User: The target is UPF0102 protein CMH52_13350, from a Myxococcales bacterium.

Target sequence: MTIRRALGDVAEQMAADHLMDAGYEILERNWTCRQGEIDLIARLDKTLVFVEVRSSSTAFLVGADVTVTAGKQRRVCTAADLWLDRNAPSQLDVRFDVIAVEHGQSELDGLEHYEDAFTAPWAI

Starting minibinder: MKEEVIKEIFEKFKEIAKKLEDEEIKELLFAIFFYIYFSLRHNRSKILKYIEVVLSRMKNSSEEDRKNIMKAIELIFILRDEVAKAQ

A model of the two together, with the target as the first chain:
Amino acid sequence: MTIRRALGDVAEQMAADHLMDAGYEILERNWTCRQGEIDLIARLDKTLVFVEVRSSSTAFLVGADVTVTAGKQRRVCTAADLWLDRNAPSQLDVRFDVIAVEHGQSELDGLEHYEDAFTAPWAI
Amino acid sequence: MKEEVIKEIFEKFKEIAKKLEDEEIKELLFAIFFYIYFSLRHNRSKILKYIEVVLSRMKNSSEEDRKNIMKAIELIFILRDEVAKAQ
Repeated sequence: MTIRRALGDVAEQMAADHLMDAGYEILERNWTCRQGEIDLIARLDKTLVFVEVRSSSTAFLVGADVTVTAGKQRRVCTAADLWLDRNAPSQLDVRFDVIAVEHGQSELDGLEHYEDAFTAPWAI
Repeated sequence: MKEEVIKEIFEKFKEIAKKLEDEEIKELLFAIFFYIYFSLRHNRSKILKYIEVVLSRMKNSSEEDRKNIMKAIELIFILRDEVAKAQ
């Protein structure tokens, strides 16, 4: 395991812990298909949530660090489509979230959960 | 929990971390520290695999950097012990 992979893994563990504290059920971790990847898939009641985990060691958790590029959004949405085709009942609401984790070197905080951070074309 | 003790440990950790030469090791050590702190309510820290990544990487480090890395790791274990007491 490289240091870059370890940093990503820590951030994903923290995000998963946060979600479980908030009552979510974690359905998948690091789900990958040929078209893209999803860091976490979770459920809260009748809402299915696809989560992108972002992390930084020195940046603030606002602005550019929490913005998911259009290309990344497309890959996540395409992977989510495939997962839904294989696994989910049709009666769930779908949401795309971002969890931003800062590995702060000056403060002891740094997790923010942005619900409904972007929208897939079919969710409108 | 004794947030004053945790804050004191963090200040010592930051002082050691400023001396670290390998920026990626420094980054990971802060992430491990933060993960343990974040896990205060969950006691879910599985940090040994991350410590092993540091130990493997530091084989290429200077003698002085190795000494400081080991001091930072010691503070991480002290933090883990303090978090465990709060459980």

All structures and effects on binding here are a model's predictions, presumably reasonable guesses, and none is measured.

The first round is Leu28Val + Tyr50Met. Binder Leu28 rests against target Ile3, Ala6 and Leu7, while Tyr50 touches Ala6 and Val10 and hydrogen-bonds to Asp9. What happens?

Model: The binder is far less likely to bind, by the model, which cannot place it reliably. A shorter side chain at 28 and the missing hydroxyl at 50 could both loosen its hold on that target helix. The starting design remains the parent sequence.

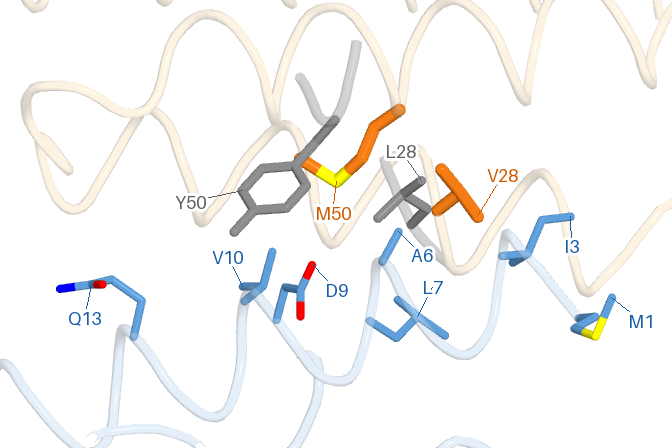
Leu28Val + Tyr50Met near target Ile3, Ala6, Leu7 and Asp9, with old side chains gray, new ones orange and target residues blue. Here and below, any dashes link polar atoms that lie close in one sampled model; the text follows the consensus of the predictions, so the two can differ.

User: What about Ile6Val + Phe38Trp? Binder Ile6 grazes target Leu108, and Phe38 meets Met14, His18 and Leu111.

Model: Predicted affinity is about the same, so neither is kept. Val6 still grazes Leu108, and Trp38 adds target Asp17 to the old contacts. The extra bulk seems tolerated but unrewarded.

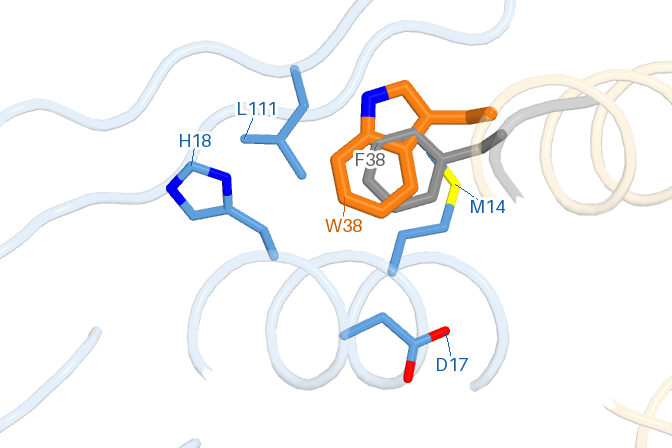
Phe38Trp beside target Met14, Asp17, His18 and Leu111.

User: Next is Glu24Ile + Glu27Tyr. Both binder glutamates form salt bridges with target Arg4. Glu24 also touches Ile3, while Glu27 touches Leu7 and hydrogen-bonds to Ser57.

Model: Predicted affinity falls sharply, and the pair is dropped. No dependable complex emerges, plausibly because neither replacement can balance the charge of Arg4.

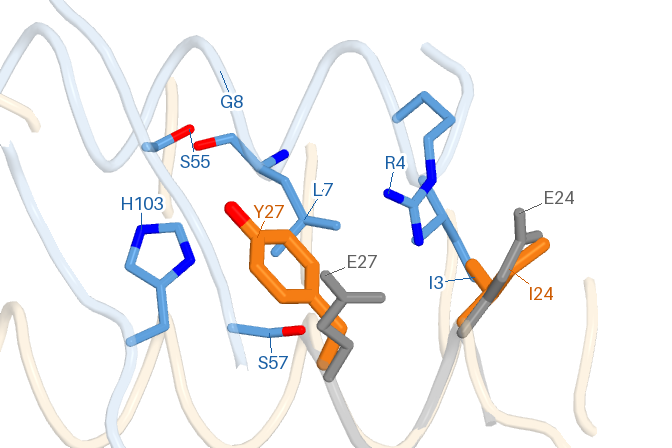
Glu24Ile + Glu27Tyr overlaid on the earlier pose, near target Ile3, Arg4, Leu7 and Ser57.

User: And Tyr35Leu? In the binder's second helix, Tyr35 lies against target Val10, Gln13 and Met14.

Model: Predicted affinity hardly moves, and the parent sequence stands. Leucine reaches the same residues, which suggests that a nonpolar surface serves here without a ring.

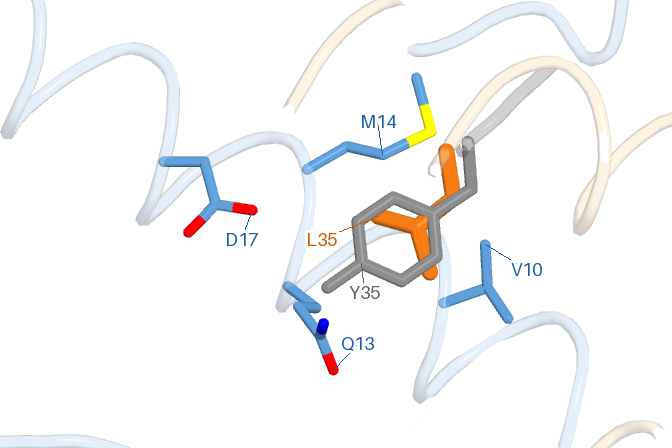
Tyr35Leu with target Val10, Gln13, Met14 and Asp17.

User: What does Phe34Lys do? Binder Phe34 sits against target Met14 and the loop residues Leu108, Asp109 and Gly110.

Model: Predicted affinity rises, and this becomes the parent sequence. Lys34 hydrogen-bonds to the backbone of target Glu102, Gly104 and Glu107, and touches His103 and Leu108. Its ammonium group probably satisfies the loop's free carbonyl oxygens, which a phenyl ring cannot do.

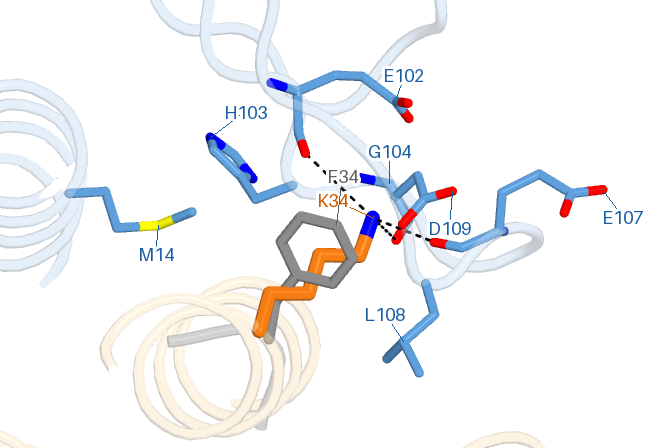
Phe34Lys with target Met14, Glu102, Gly104, Glu107 and Leu108.

User: How about Lys14Glu + Leu28Phe? Binder Lys14 only brushes target Gln105 and Ser106, and Leu28 contacts Ile3, Ala6 and Leu7.

Model: Predicted affinity is lower, so both are discarded. Phe28 keeps those neighbours and Glu14 brushes Ser106, but binder Lys49 loses its salt bridge to target Asp9. The ring may fit poorly, or the added negative charge may be unwelcome near an acidic loop.

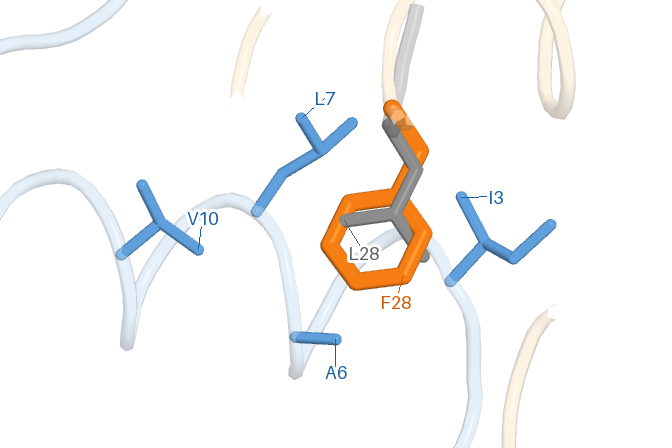
Leu28Phe against target Ile3, Ala6, Leu7 and Val10.

User: Now Glu23Gln, where the binder's glutamate just skims target Gln105.

Model: There is no real change in predicted affinity, and Glu23 stays. Glutamine makes no lasting contact, so this charge seems to matter little.

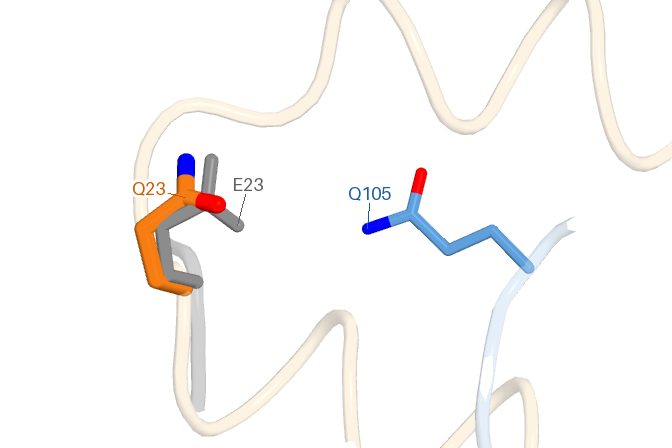
Glu23Gln near target Gln105.

User: What of Leu28Met + Tyr35Arg? Binder Leu28 covers target Ile3, Ala6 and Leu7, and Tyr35 covers Val10, Gln13 and Met14.

Model: By the model, this variant is much less likely to bind, and it is set aside. Its placement is too uncertain to read contacts from. Arginine may put charge against a largely nonpolar patch, though the flexible methionine could also contribute.

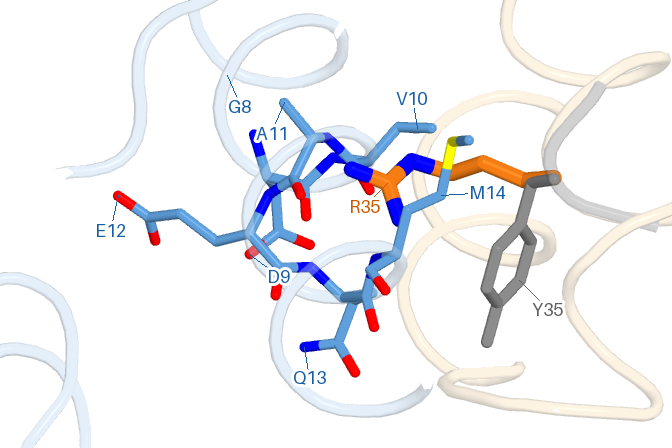
Tyr35Arg overlaid on the earlier pose, near target Val10, Gln13 and Met14.

User: Then comes Phe10Met + Leu28Lys. Phe10, in the binder's first helix, leans on target Glu107 and Leu108, while Leu28 again faces Ile3, Ala6 and Leu7.

Model: Predicted affinity is far lower, with no trustworthy docked arrangement, and the parent sequence holds. Burying lysine among nonpolar residues is a likely cost, but it cannot be separated from losing the ring at 10.

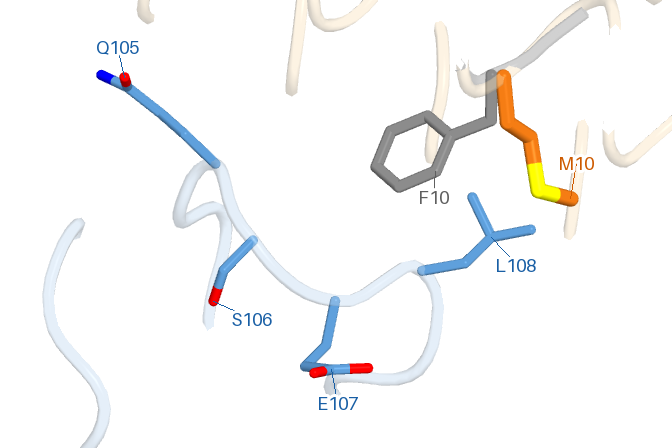
Phe10Met overlaid on the earlier pose, beside target Gln105, Ser106, Glu107 and Leu108.

User: What about Phe10Trp + Tyr50Trp? Binder Phe10 touches target Glu107 and Leu108, and Tyr50, in the third helix, touches Val10 and hydrogen-bonds to Asp9.

Model: Predicted affinity is higher, and both enter the parent sequence. The old contacts remain, while Trp10 adds target Gln105 and Trp50 adds Gln13. The indoles probably cover more surface, with the NH of Trp50 taking over the bond to Asp9. Either substitution could be responsible.

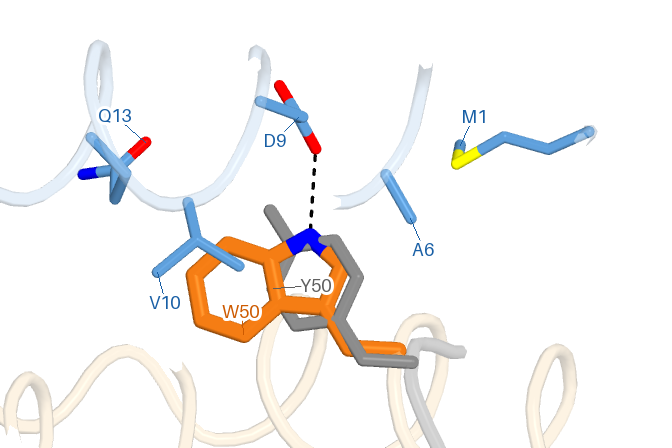
Tyr50Trp with target Ala6, Asp9, Val10 and Gln13.

User: And Ile32His + Leu40Val? Binder Ile32 is in faint contact with target Val10, and Leu40, in a loop, touches Asp21.

Model: Predicted affinity falls, so neither is adopted. Both new residues lack steady target contacts, and binder Arg41 loses target Asp17 and Met20. The loop may shift, or histidine may disturb the binder's own packing.

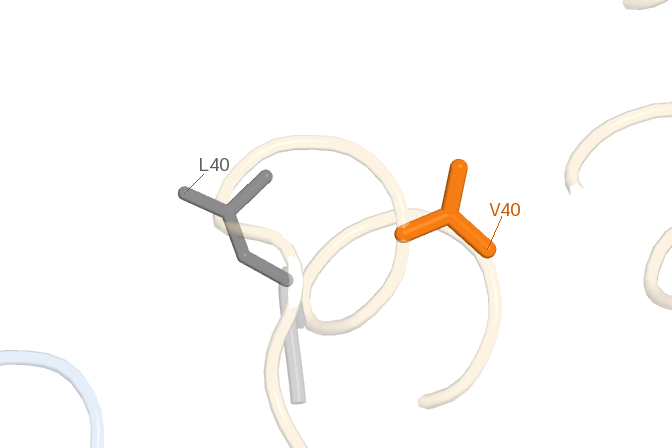
Leu40Val, with the old binder overlaid on the new pose.

User: How does Phe30Tyr + Trp50Val fare? Binder Phe30 meets target Gln105, while Trp50 spans Asp9, Val10 and Gln13 and hydrogen-bonds to Asp9.

Model: It is less likely to bind, by the model, and is not kept. Tyr30 adds target His103 and Gly104, but Val50 retains only Val10. Losing both coverage and the hydrogen bond at 50 is the likelier cause.

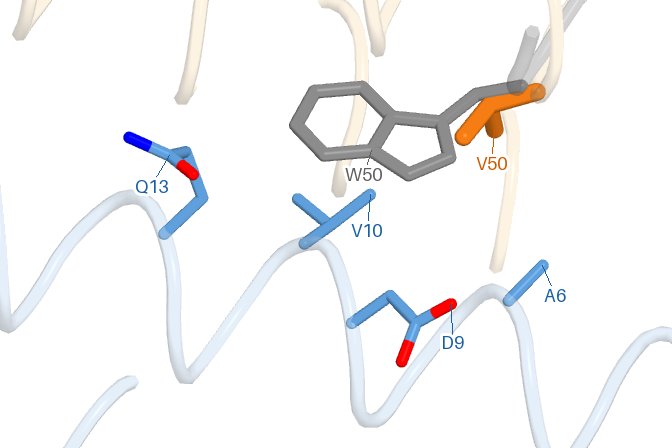
Trp50Val with target Ala6, Asp9, Val10 and Gln13.

User: Next, Phe38Val. At this point binder Phe38 touches only target Met14.

Model: Predicted affinity rises, making this the new parent sequence. Val38 contacts both Met14 and Leu111. Elsewhere, binder Tyr37 gains target Asp109 and Glu27 regains its salt bridge with Arg4. A compact side chain may let the helix settle better, although tryptophan showed no evident penalty in an earlier background.

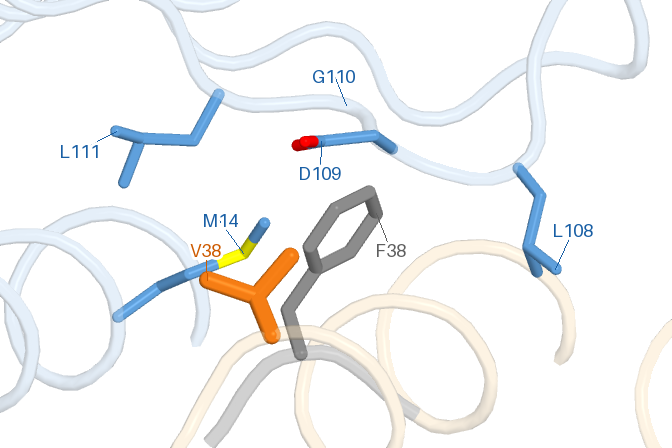
Phe38Val with target Met14, Asp109 and Leu111.

User: What about Tyr35Trp? Binder Tyr35 now lies along target Gln13, Met14 and Asp17, hydrogen-bonding to the last.

Model: Predicted affinity is essentially level, and tyrosine stays. Trp35 keeps Gln13, Met14 and the hydrogen bond. Since leucine also served earlier, the position appears to accept various sizeable hydrophobic residues.

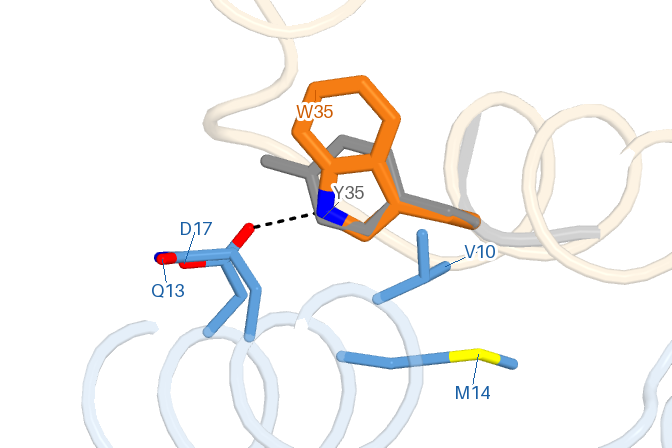
Tyr35Trp with target Val10, Gln13, Met14 and Asp17.

User: And Leu40Arg? Binder Leu40 touches target Asp21 and hydrogen-bonds to it through the backbone.

Model: The variant is about as likely to bind, by the model, and is not carried forward. Despite the nearby acid, Arg40 finds no stable partner, so Leu40's contact seems dispensable.

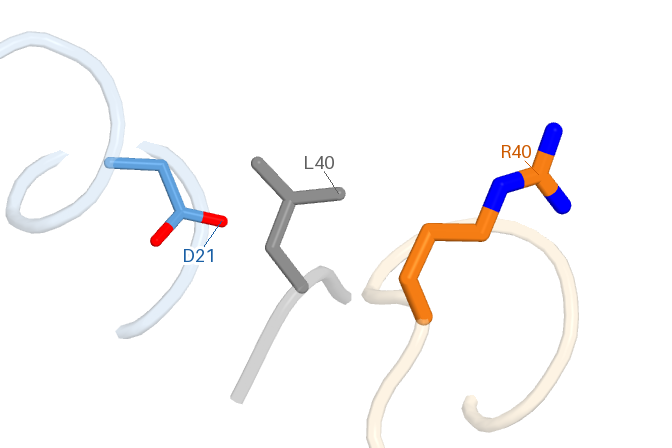
Leu40Arg near target Asp21.

User: What happens with Lys46Thr? Binder Lys46 touches target Gln13 and forms a salt bridge with Asp9.

Model: Predicted affinity holds steady, and Lys46 remains. Threonine only brushes Gln13, but binder Lys49 takes up a salt bridge with Asp9, which may compensate.

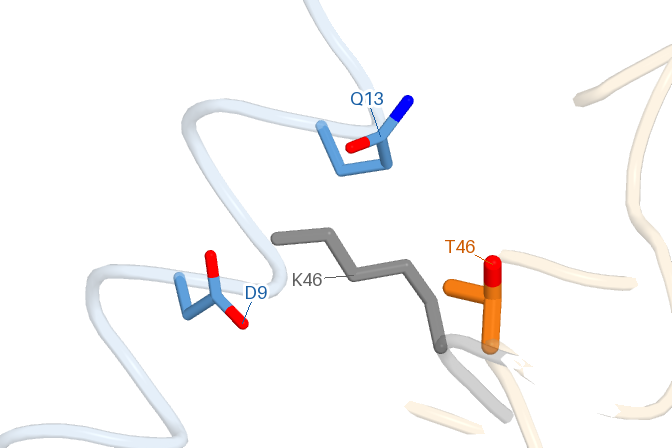
Lys46Thr with target Asp9 and Gln13.

User: How about Trp10Tyr + Leu28Phe? Binder Trp10 rests on target Gln105, Glu107 and Leu108, and Leu28 on Ile3, Ala6 and Leu7.

Model: Predicted affinity is lower, and the pair is left out. Tyr10 keeps Leu108 and hydrogen-bonds to the backbone of target Gln105 and Ser106, while Phe28 adds Val10. However, binder Lys34 loses its backbone bond to Glu102, and Val38 loses Leu111. Either new ring might nudge the binder out of position.

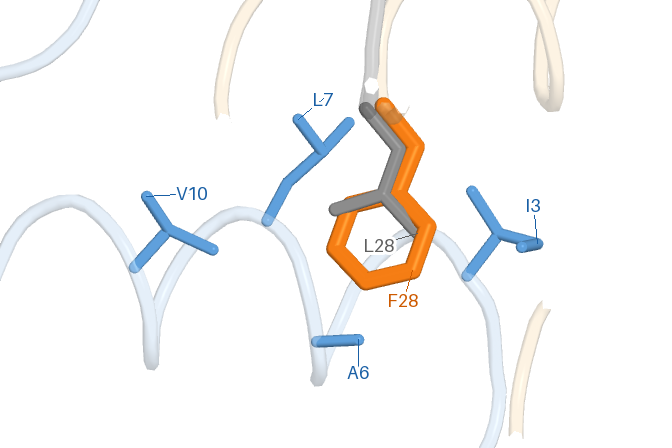
Leu28Phe beside target Ile3, Ala6, Leu7 and Val10.

User: Which design is best overall, and what does this target want?

Model: The best carries Phe10Trp + Phe34Lys + Phe38Val + Tyr50Trp. Its predicted affinity is far higher than the starting design's, and its interface is modelled with confidence.

Final sequence: MKEEVIKEIWEKFKEIAKKLEDEEIKELLFAIFKYIYVSLRHNRSKILKWIEVVLSRMKNSSEEDRKNIMKAIELIFILRDEVAKAQ

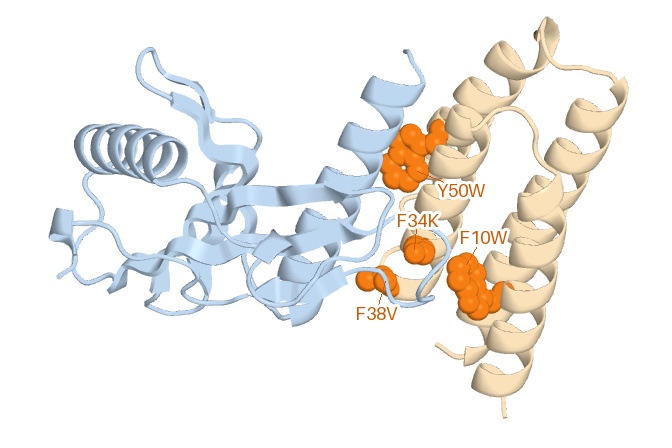
The final complex, with the target pale blue, the binder pale orange and side chains differing from the start as orange spheres.

The predictions favor lysine at binder position 34, bonding to the target backbone from Glu102 to Glu107, and a compact valine at 38 against Met14 and Leu111. Each helps as a single substitution. They also favor tryptophans at 10 and 50 as a pair, one covering the loop around Leu108 and the other Val10 and Gln13 while bonding to Asp9.

They support keeping the glutamates at 24 and 27 opposite target Arg4, and leucine at 28 against Ile3, Ala6 and Leu7. Every variant replacing Leu28 fares worse, though always alongside another substitution. Position 35 accepts leucine, tyrosine or tryptophan, and 23, 40 and 46 tolerate the single changes tried.

On the evidence of paired substitutions, the predictions argue against removing both acids beside Arg4, putting positive charge at 28 or 35, or giving 50 a smaller side chain that cannot bond to Asp9.